# Binder edits on the C-terminal face of a DsrE family protein

The surface covered in this work lay around the last helix and strand of a DsrE family protein from Alcanivoracaceae. It combined nonpolar side chains, including two tryptophans, with a pair of arginines from near the N-terminus.

Target sequence: MNLLIARSAPARDTAVRDLADMALTLAAFAQPVTVLFSGAGVLSLLQDQHGDSELVEQLRNLPDFDIRCVAEAQAMTDQLGSDAPLIPVTPLSVSEVQALMHQATQVWGW

Starting minibinder, 63 residues: SLEDAKELISEVKQYPGKTFITKDPEVIEILRERFPDDYNSFIVEEEKDENGEVILYKVKKNN

Predicted starting complex, target first:
């Protein structure tokens, strides 16, 4: 499986948008894809993206393409609090992230 | 950025044998210039398109 790690806030740079585009491309070619929202990358899951409708649409397409979306549980607590994420994501513990890393054939996000 | 390079180093060391991918040549340049001991311990491969242009870098540390 391809593990794509979203580590940067969407306001900081284009990394999240580039990674979402890569995820959708790989899924369109029937490649198994998991996107992990890590650290500041969890800010992509905020409901309010300051009117960036293209980013919101890209992110909302991920579940529609059978891309598994997961996030670090602690980062979700720290960045989202009690707010629901923009898209459905499975919160993962540290040990679950480590298991995911071992399952991945390639890891992307730098 | 320097922070991206440091995070990549940390992850590559934590997961020996796992292939990590970046498209950013700056991350690789920082690794080579600022962290030469780590760089020399890693296997760094370039993937090129039909024109010989590098499209991504694969980084791993052997088990």
């Amino acid at each position: 499986m391809n593990l794509l790690i979203a580590r940067s806030a969407p306001a900081r740079d284009t990394a999240v948008r580039d990674l979402a585009d890569m995820a959708l491309t790989l899924a369109a070619f029937a490649q198994p894809v998991t996107v992990l929202f890590s650290g500041a990358g969890v800010l992509s899951l905020l409901q309010d993206q300051h009117g960036d409708s293209e980013l919101v649409e890209q992110l909302r397409n991920l579940p529609d393409f059978d891309i598994r979306c997961v996030a670090e549980a602690q980062a979700m607590t720290d960045q989202l609090g009690s707010d629901a994420p923009l898209i459905p994501v499975t919160p993962l513990s540290v040990s679950e992230v480590q298991a995911l890393m071992h399952q991945a054939t390639q890891v992307w996000g730098w | 950025s320097l922070e991206d390079a440091k995070e990549l180093i940390s992850e590559v060391k934590q997961y020996p044998g796992k292939t990590f991918i970046t498209k950013d040549p700056e991350v690789i340049e920082i690794l080579r210039e600022r962290f030469p001991d780590d760089y020399n311990s890693f296997i760094v491969e370039e993937e090129k398109d039909e024109n010989g242009e590098v499209i991504l870098y694969k980084v791993k540390k052997n088990n």

All structures and binding effects described here were computed, and only experiments could confirm them. Each mutant was built on and compared with the baseline, the best design up to that point.

## T19V

T19, in the binder's first strand, had no assignable contacts because the starting design could not be placed reliably on the target. With valine there, computed binding went down. The mutant's placement was also uncertain, leaving no structural explanation.

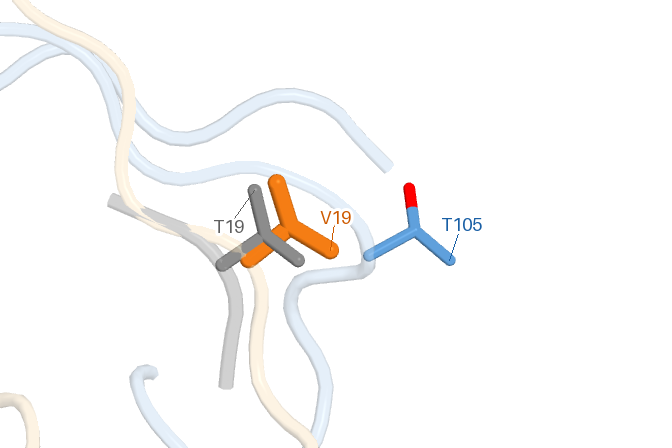
T19V is shown near target T105, with the old side chain gray, the new one orange and target residues blue. Here and below, any dashes link polar atoms that lie close in one sampled model; the text goes by what most predictions agree on, which may be fewer bonds.

## L8M + I21F + L56I

These replacements fell in the binder's first helix, first strand and third strand, none with known target partners at this stage. The mutant scored below the baseline in the predictions. It too lacked a dependable pose, and the three effects could not be separated.

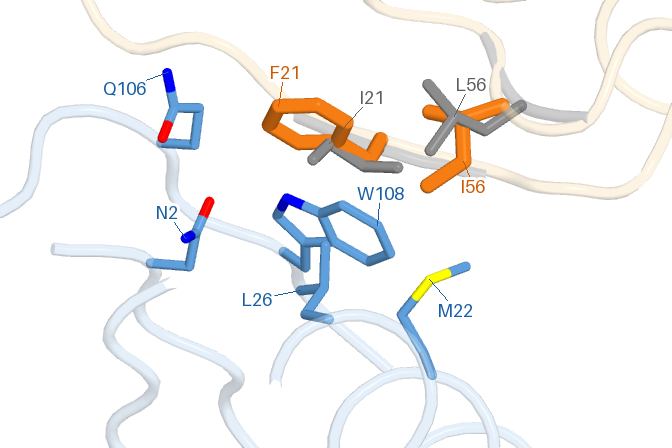
I21F and L56I are shown with target N2, M22, L26, Q106 and W108, the old binder laid onto the new pose.

## E11Y

Tyrosine replaced a glutamate in the first helix of the still unplaced binder. The modelled interaction got stronger, and E11Y was kept. The binder now had a defined pose, with Y11 resting against target I5, M101 and W110. An aromatic ring probably suited this nonpolar cluster better than a carboxylate, which is costly to withdraw from water.

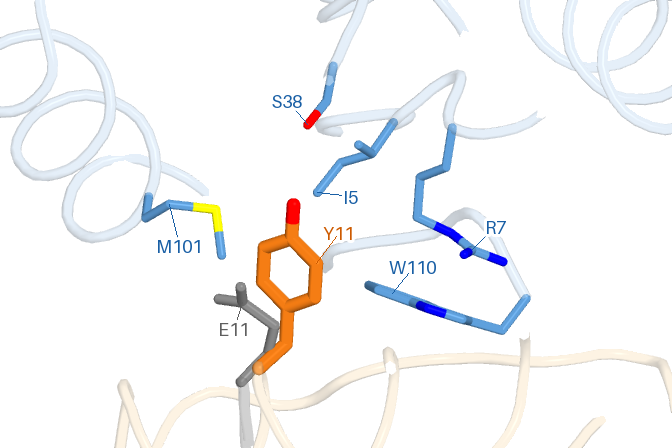
E11Y is shown among target I5, R7, S38, M101 and W110.

## K23E

K23, in the loop after the binder's first strand, lay against target W108 before this charge reversal. The mutant was predicted to bind more tightly and became the baseline. E23 only grazed target M22 and W110, so its contacts did not account for the gain.

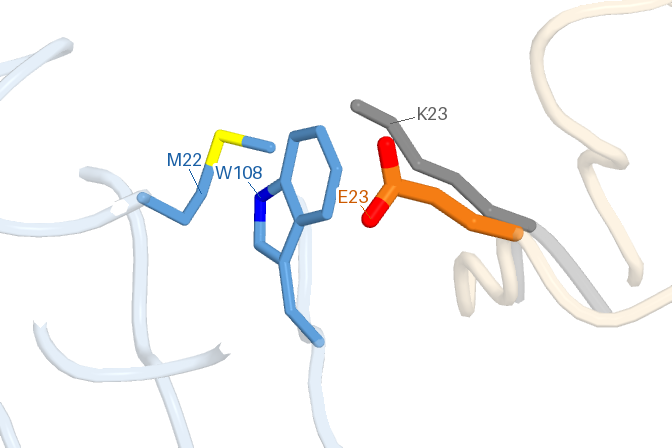
K23E is shown beside target M22 and W108.

## E23F

Phenylalanine then replaced that glutamate, which had only brushed target M22 and W110. Computed binding went down sharply. F23 packed against target M22 and W108 and made a backbone hydrogen bond with W110, but binder K18 lost its hydrogen bond to the target M101 backbone. Fitting the ring may have disturbed the interface farther along, at a cost exceeding the local gain.

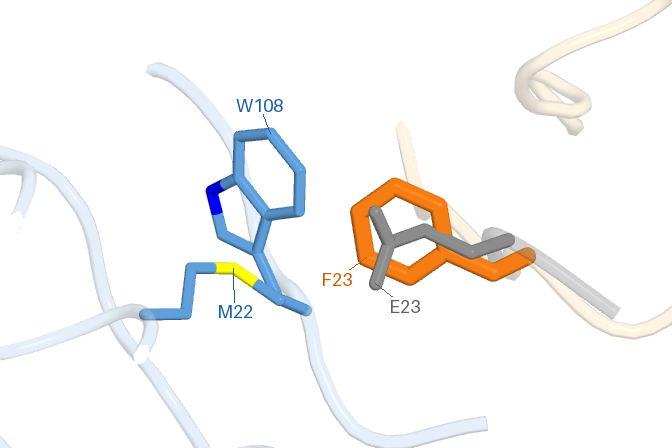
E23F is shown beside target M22 and W108.

## Y15G

Y15, in the loop after the binder's first helix, leaned on target M101 and H102. With glycine in its place, the modelled interface deteriorated greatly. G15 held no lasting contact, and the binder shifted. Binder Y11 traded target I5 and W110 for A104 and V107, and binder L8 left W110, although binder T19 gained a backbone bond to target T105. The Y15 ring probably helped fix the binder's orientation.

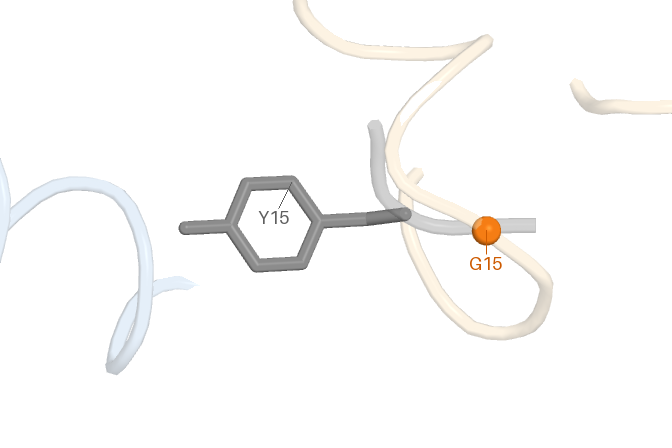
Y15G is shown with the old binder laid onto the new pose and no target residue close enough to draw.

## K18Y

The binder's loop residue K18, replaced here by tyrosine, hydrogen-bonded to the backbone of target M101, H102 and A104 and packed against H102, A104 and V107. The mutant was predicted to bind far more weakly and had no reliable pose. Lysine's flexible, positive tip probably satisfied carbonyls exposed at the end of the target helix, which a rigid, neutral ring could not match.

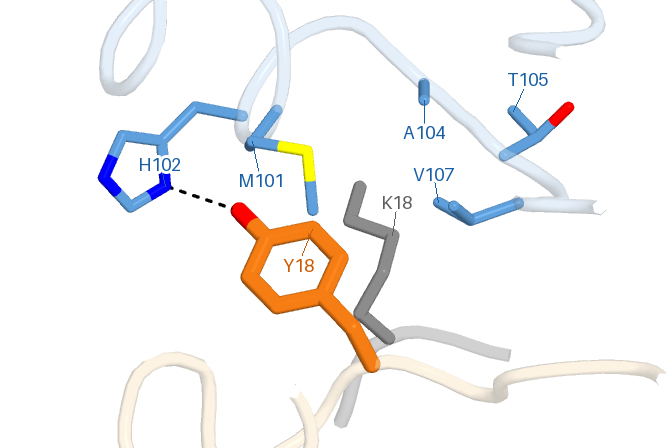
K18Y is shown with target M101, H102, A104, T105 and V107.

## E7K + K18R + V27H

Binder E7, in the first helix, formed a salt bridge with target R7, while K18 bonded to the target helix end and V27, in the second helix, skimmed target W110. The modelled interaction became much weaker with these three replacements.

K7 and H27 both reached target W110, but K7 put positive charge beside target R7, and binder D4 lost its own salt bridge to that arginine. R18 kept the backbone bonds to target H102 and A104 but not M101. Charge repulsion was a plausible cause, though no replacement was tested alone.

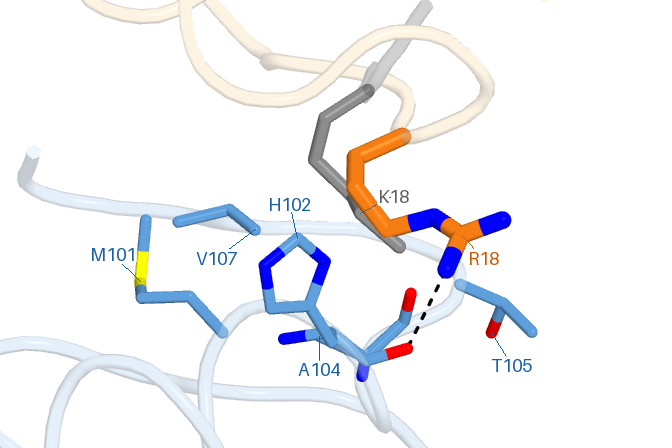
K18R is shown with target M101, H102, A104, T105 and V107.

## Y11R

Arginine replaced the binder tyrosine that spanned target I5, M101 and W110. In the calculation, this mutant scored below the baseline. R11 retained only W110. Like the original glutamate, it was charged and presumably covered the nonpolar patch less well than the ring.

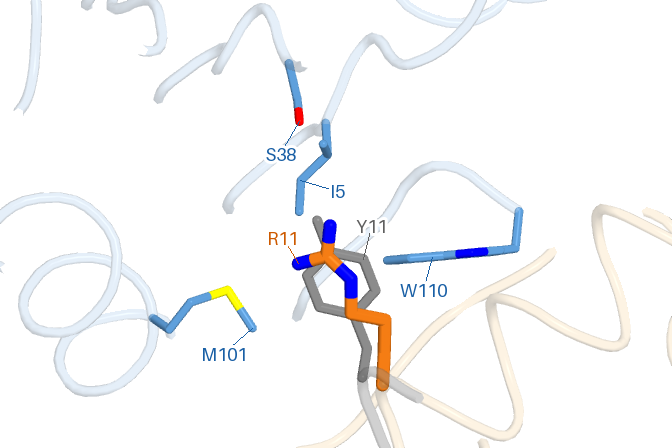
Y11R is shown with target I5, S38, M101 and W110.

## E7D

This replacement shortened the binder's acidic partner for target R7 by one methylene. Computed binding went up, and E7D was carried forward. The salt bridge persisted. A less flexible side chain might have been easier to hold in place, but the contacts showed no difference.

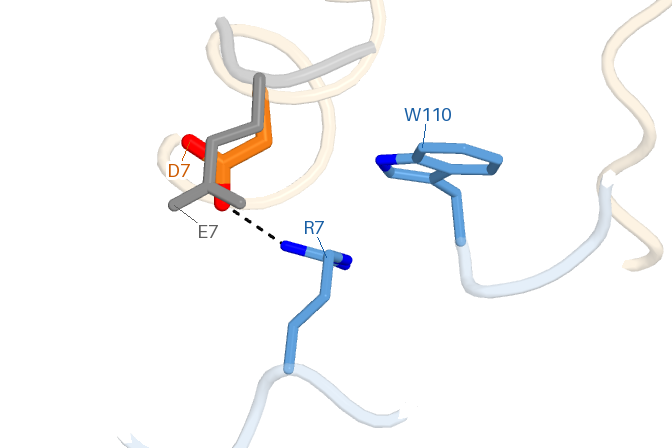
E7D is shown with target R7 and W110.

## T19H

Histidine replaced binder T19, which paired backbone to backbone with target V107. The modelled interface deteriorated. H19 kept that bond, so the contacts offered no explanation, although histidine generally favors strands less than threonine does.

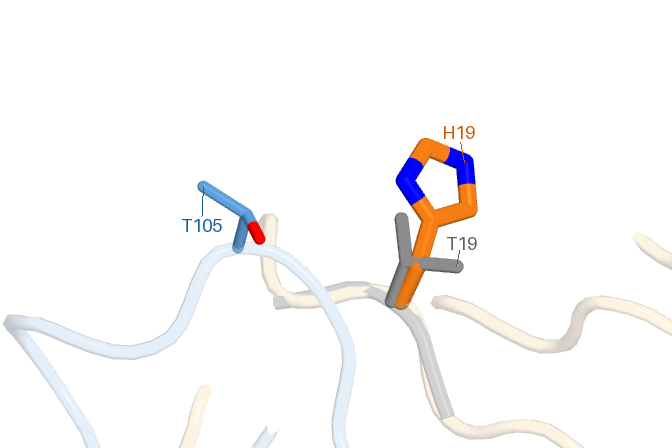
T19H is shown near target T105.

## D4N + Q14R + F20I

In the binder's first helix, D4 formed a salt bridge with target R7 and Q14 lightly touched target Q98. In its first strand, F20 covered target M101, V107 and W110. This mutant fell far below the baseline in predicted binding.

N4 offered target R7 only a neutral hydrogen bond, though it also packed against W110, and R14 remained marginal. I20 no longer reached target M101, and binder K18 stopped packing against target H102. Losing either the charge or the ring could have mattered.

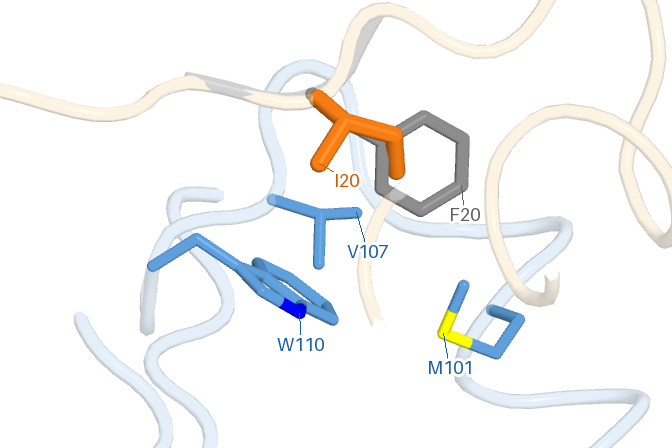
F20I is shown with target M101, V107 and W110.

## K18E

Glutamate replaced the binder lysine that donated hydrogen bonds to the backbone of target M101, H102 and A104. Computed binding went down steeply, and no trustworthy pose remained. A carboxylate cannot donate those bonds and was probably repelled by the carbonyl oxygens.

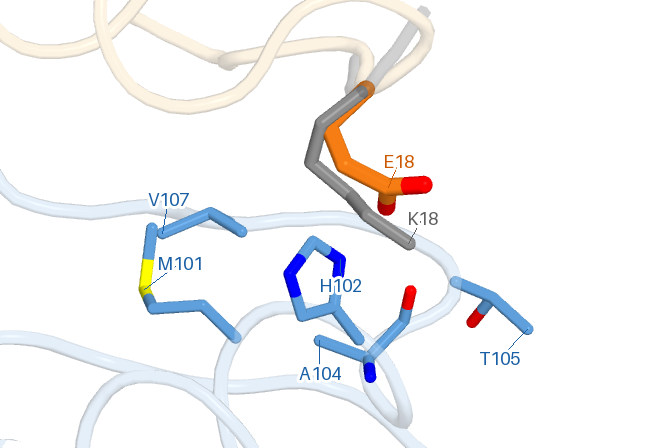
K18E is shown laid onto the earlier design's pose, with target M101, H102, A104, T105 and V107.

## T19V on the current baseline

Valine was tried again at binder position 19, where threonine now had a backbone bond with target V107. Predicted binding was essentially unchanged, and the baseline kept T19. V19 preserved the bond, suggesting that in this pose a similarly branched side chain sufficed without the hydroxyl.

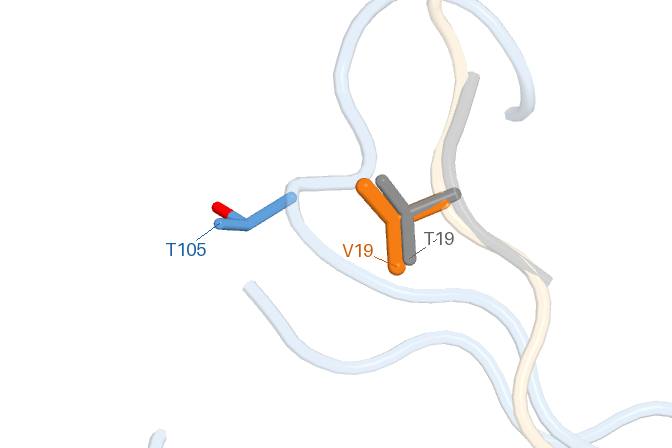
T19V is shown near target T105.

## D7E + F20Y + T22I

Binder D7 was paired with target R7, and F20 lay against target M101, V107 and W110. T22, in the same strand as F20, packed on target W110 and hydrogen-bonded to its backbone. The modelled interaction got much stronger, and all three replacements were adopted.

E7 kept the salt bridge, Y20 packed only against target V107, and I22 retained the W110 packing without the hydrogen bond. Elsewhere, binder D4 gained a hydrogen bond with target W110 and binder T19 one with T105. Binder K18 moved from target H102 toward M101, and binder L56 left target W108. Better seating of the strand may have explained the gain, but no single replacement could be credited, and the return to E7 reversed an edit that had helped alone.

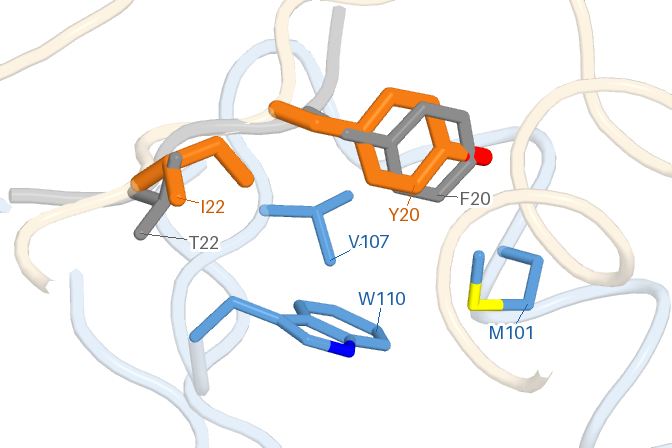
F20Y and T22I are shown with target M101, V107 and W110.

## K18F + T19F + Y20L

Binder K18 now hydrogen-bonded to the backbone of target M101 and A104, T19 paired with T105 and V107, and Y20 rested on V107. The triple mutant was predicted to bind much more weakly.

F18 packed broadly but could not supply lysine's hydrogen bonds. F19 kept the backbone pairing, L20 contacted target W110 instead of V107, and binder L56 regained W108. The loss was consistent with the other K18 replacements, although this mutant did not isolate it.

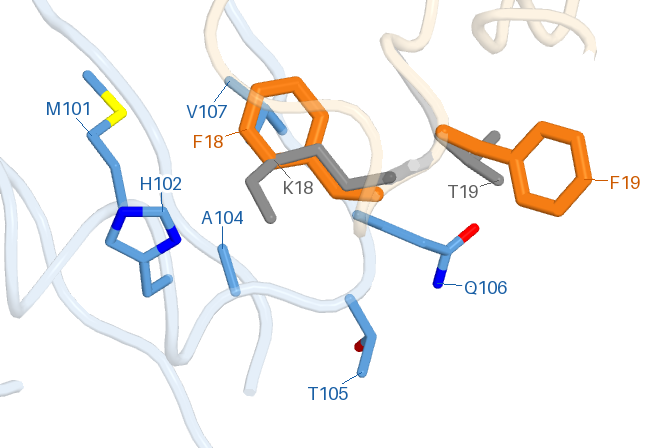
K18F and T19F are shown with target M101, H102, A104, T105, Q106 and V107.

## Y20V

Valine alone replaced the binder tyrosine lying against target V107. The modelled interface deteriorated severely, and the binder could no longer be placed with confidence. Together with the isoleucine and leucine mutants, this suggested that position 20 needed aromatic bulk, perhaps also to support the binder's own fold.

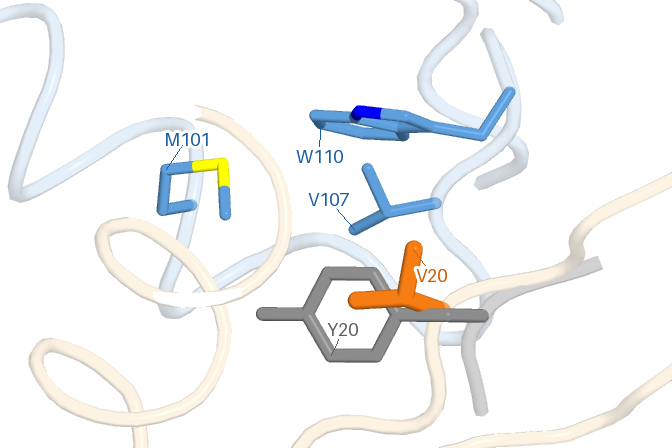
Y20V is shown with target M101, V107 and W110.

## What the predictions favored

The best design carried E11Y + F20Y + T22I + K23E. It had a confidently modelled interface and was predicted to bind far more tightly than the start.

Final sequence: SLEDAKELISYVKQYPGKTYIIEDPEVIEILRERFPDDYNSFIVEEEKDENGEVILYKVKKNN

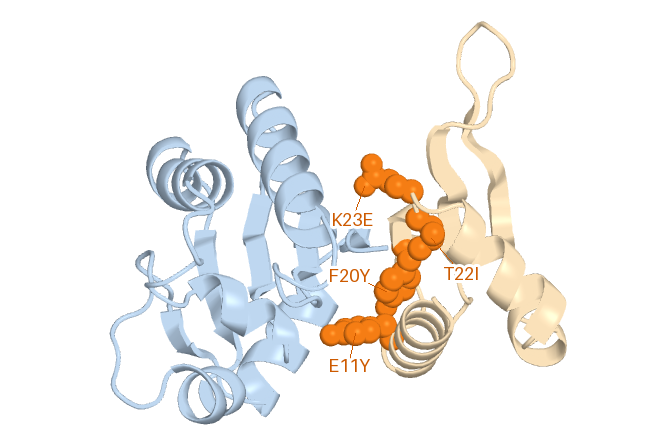
The whole final complex is shown with the target pale blue, the binder pale orange and side chains that differ from the start as orange spheres.

The predictions favored a binder strand running along the target's terminal segment, with backbone bonds from binder T19, I21 and E23 to target T105, V107 and W110. Threonine or valine served at position 19. Nonpolar packing surrounded this pairing: binder Y11 covered target I5, M101 and W110, Y15 met Q98 and M101, and Y20 met V107. Binder L8 and I22 lay against target W110, and binder I21 against W108.

Two polar features completed the interface. Acids at binder positions 4 and 7 paired with target R7, with D4 also reaching R12, and binder K18 bonded to the backbone at the target helix end.

The models argued against replacing K18, removing the aromatic rings at binder positions 11, 15 or 20, and putting histidine at 19 or phenylalanine at 23. On less direct evidence, they also disfavored losing the negative charges that faced target R7.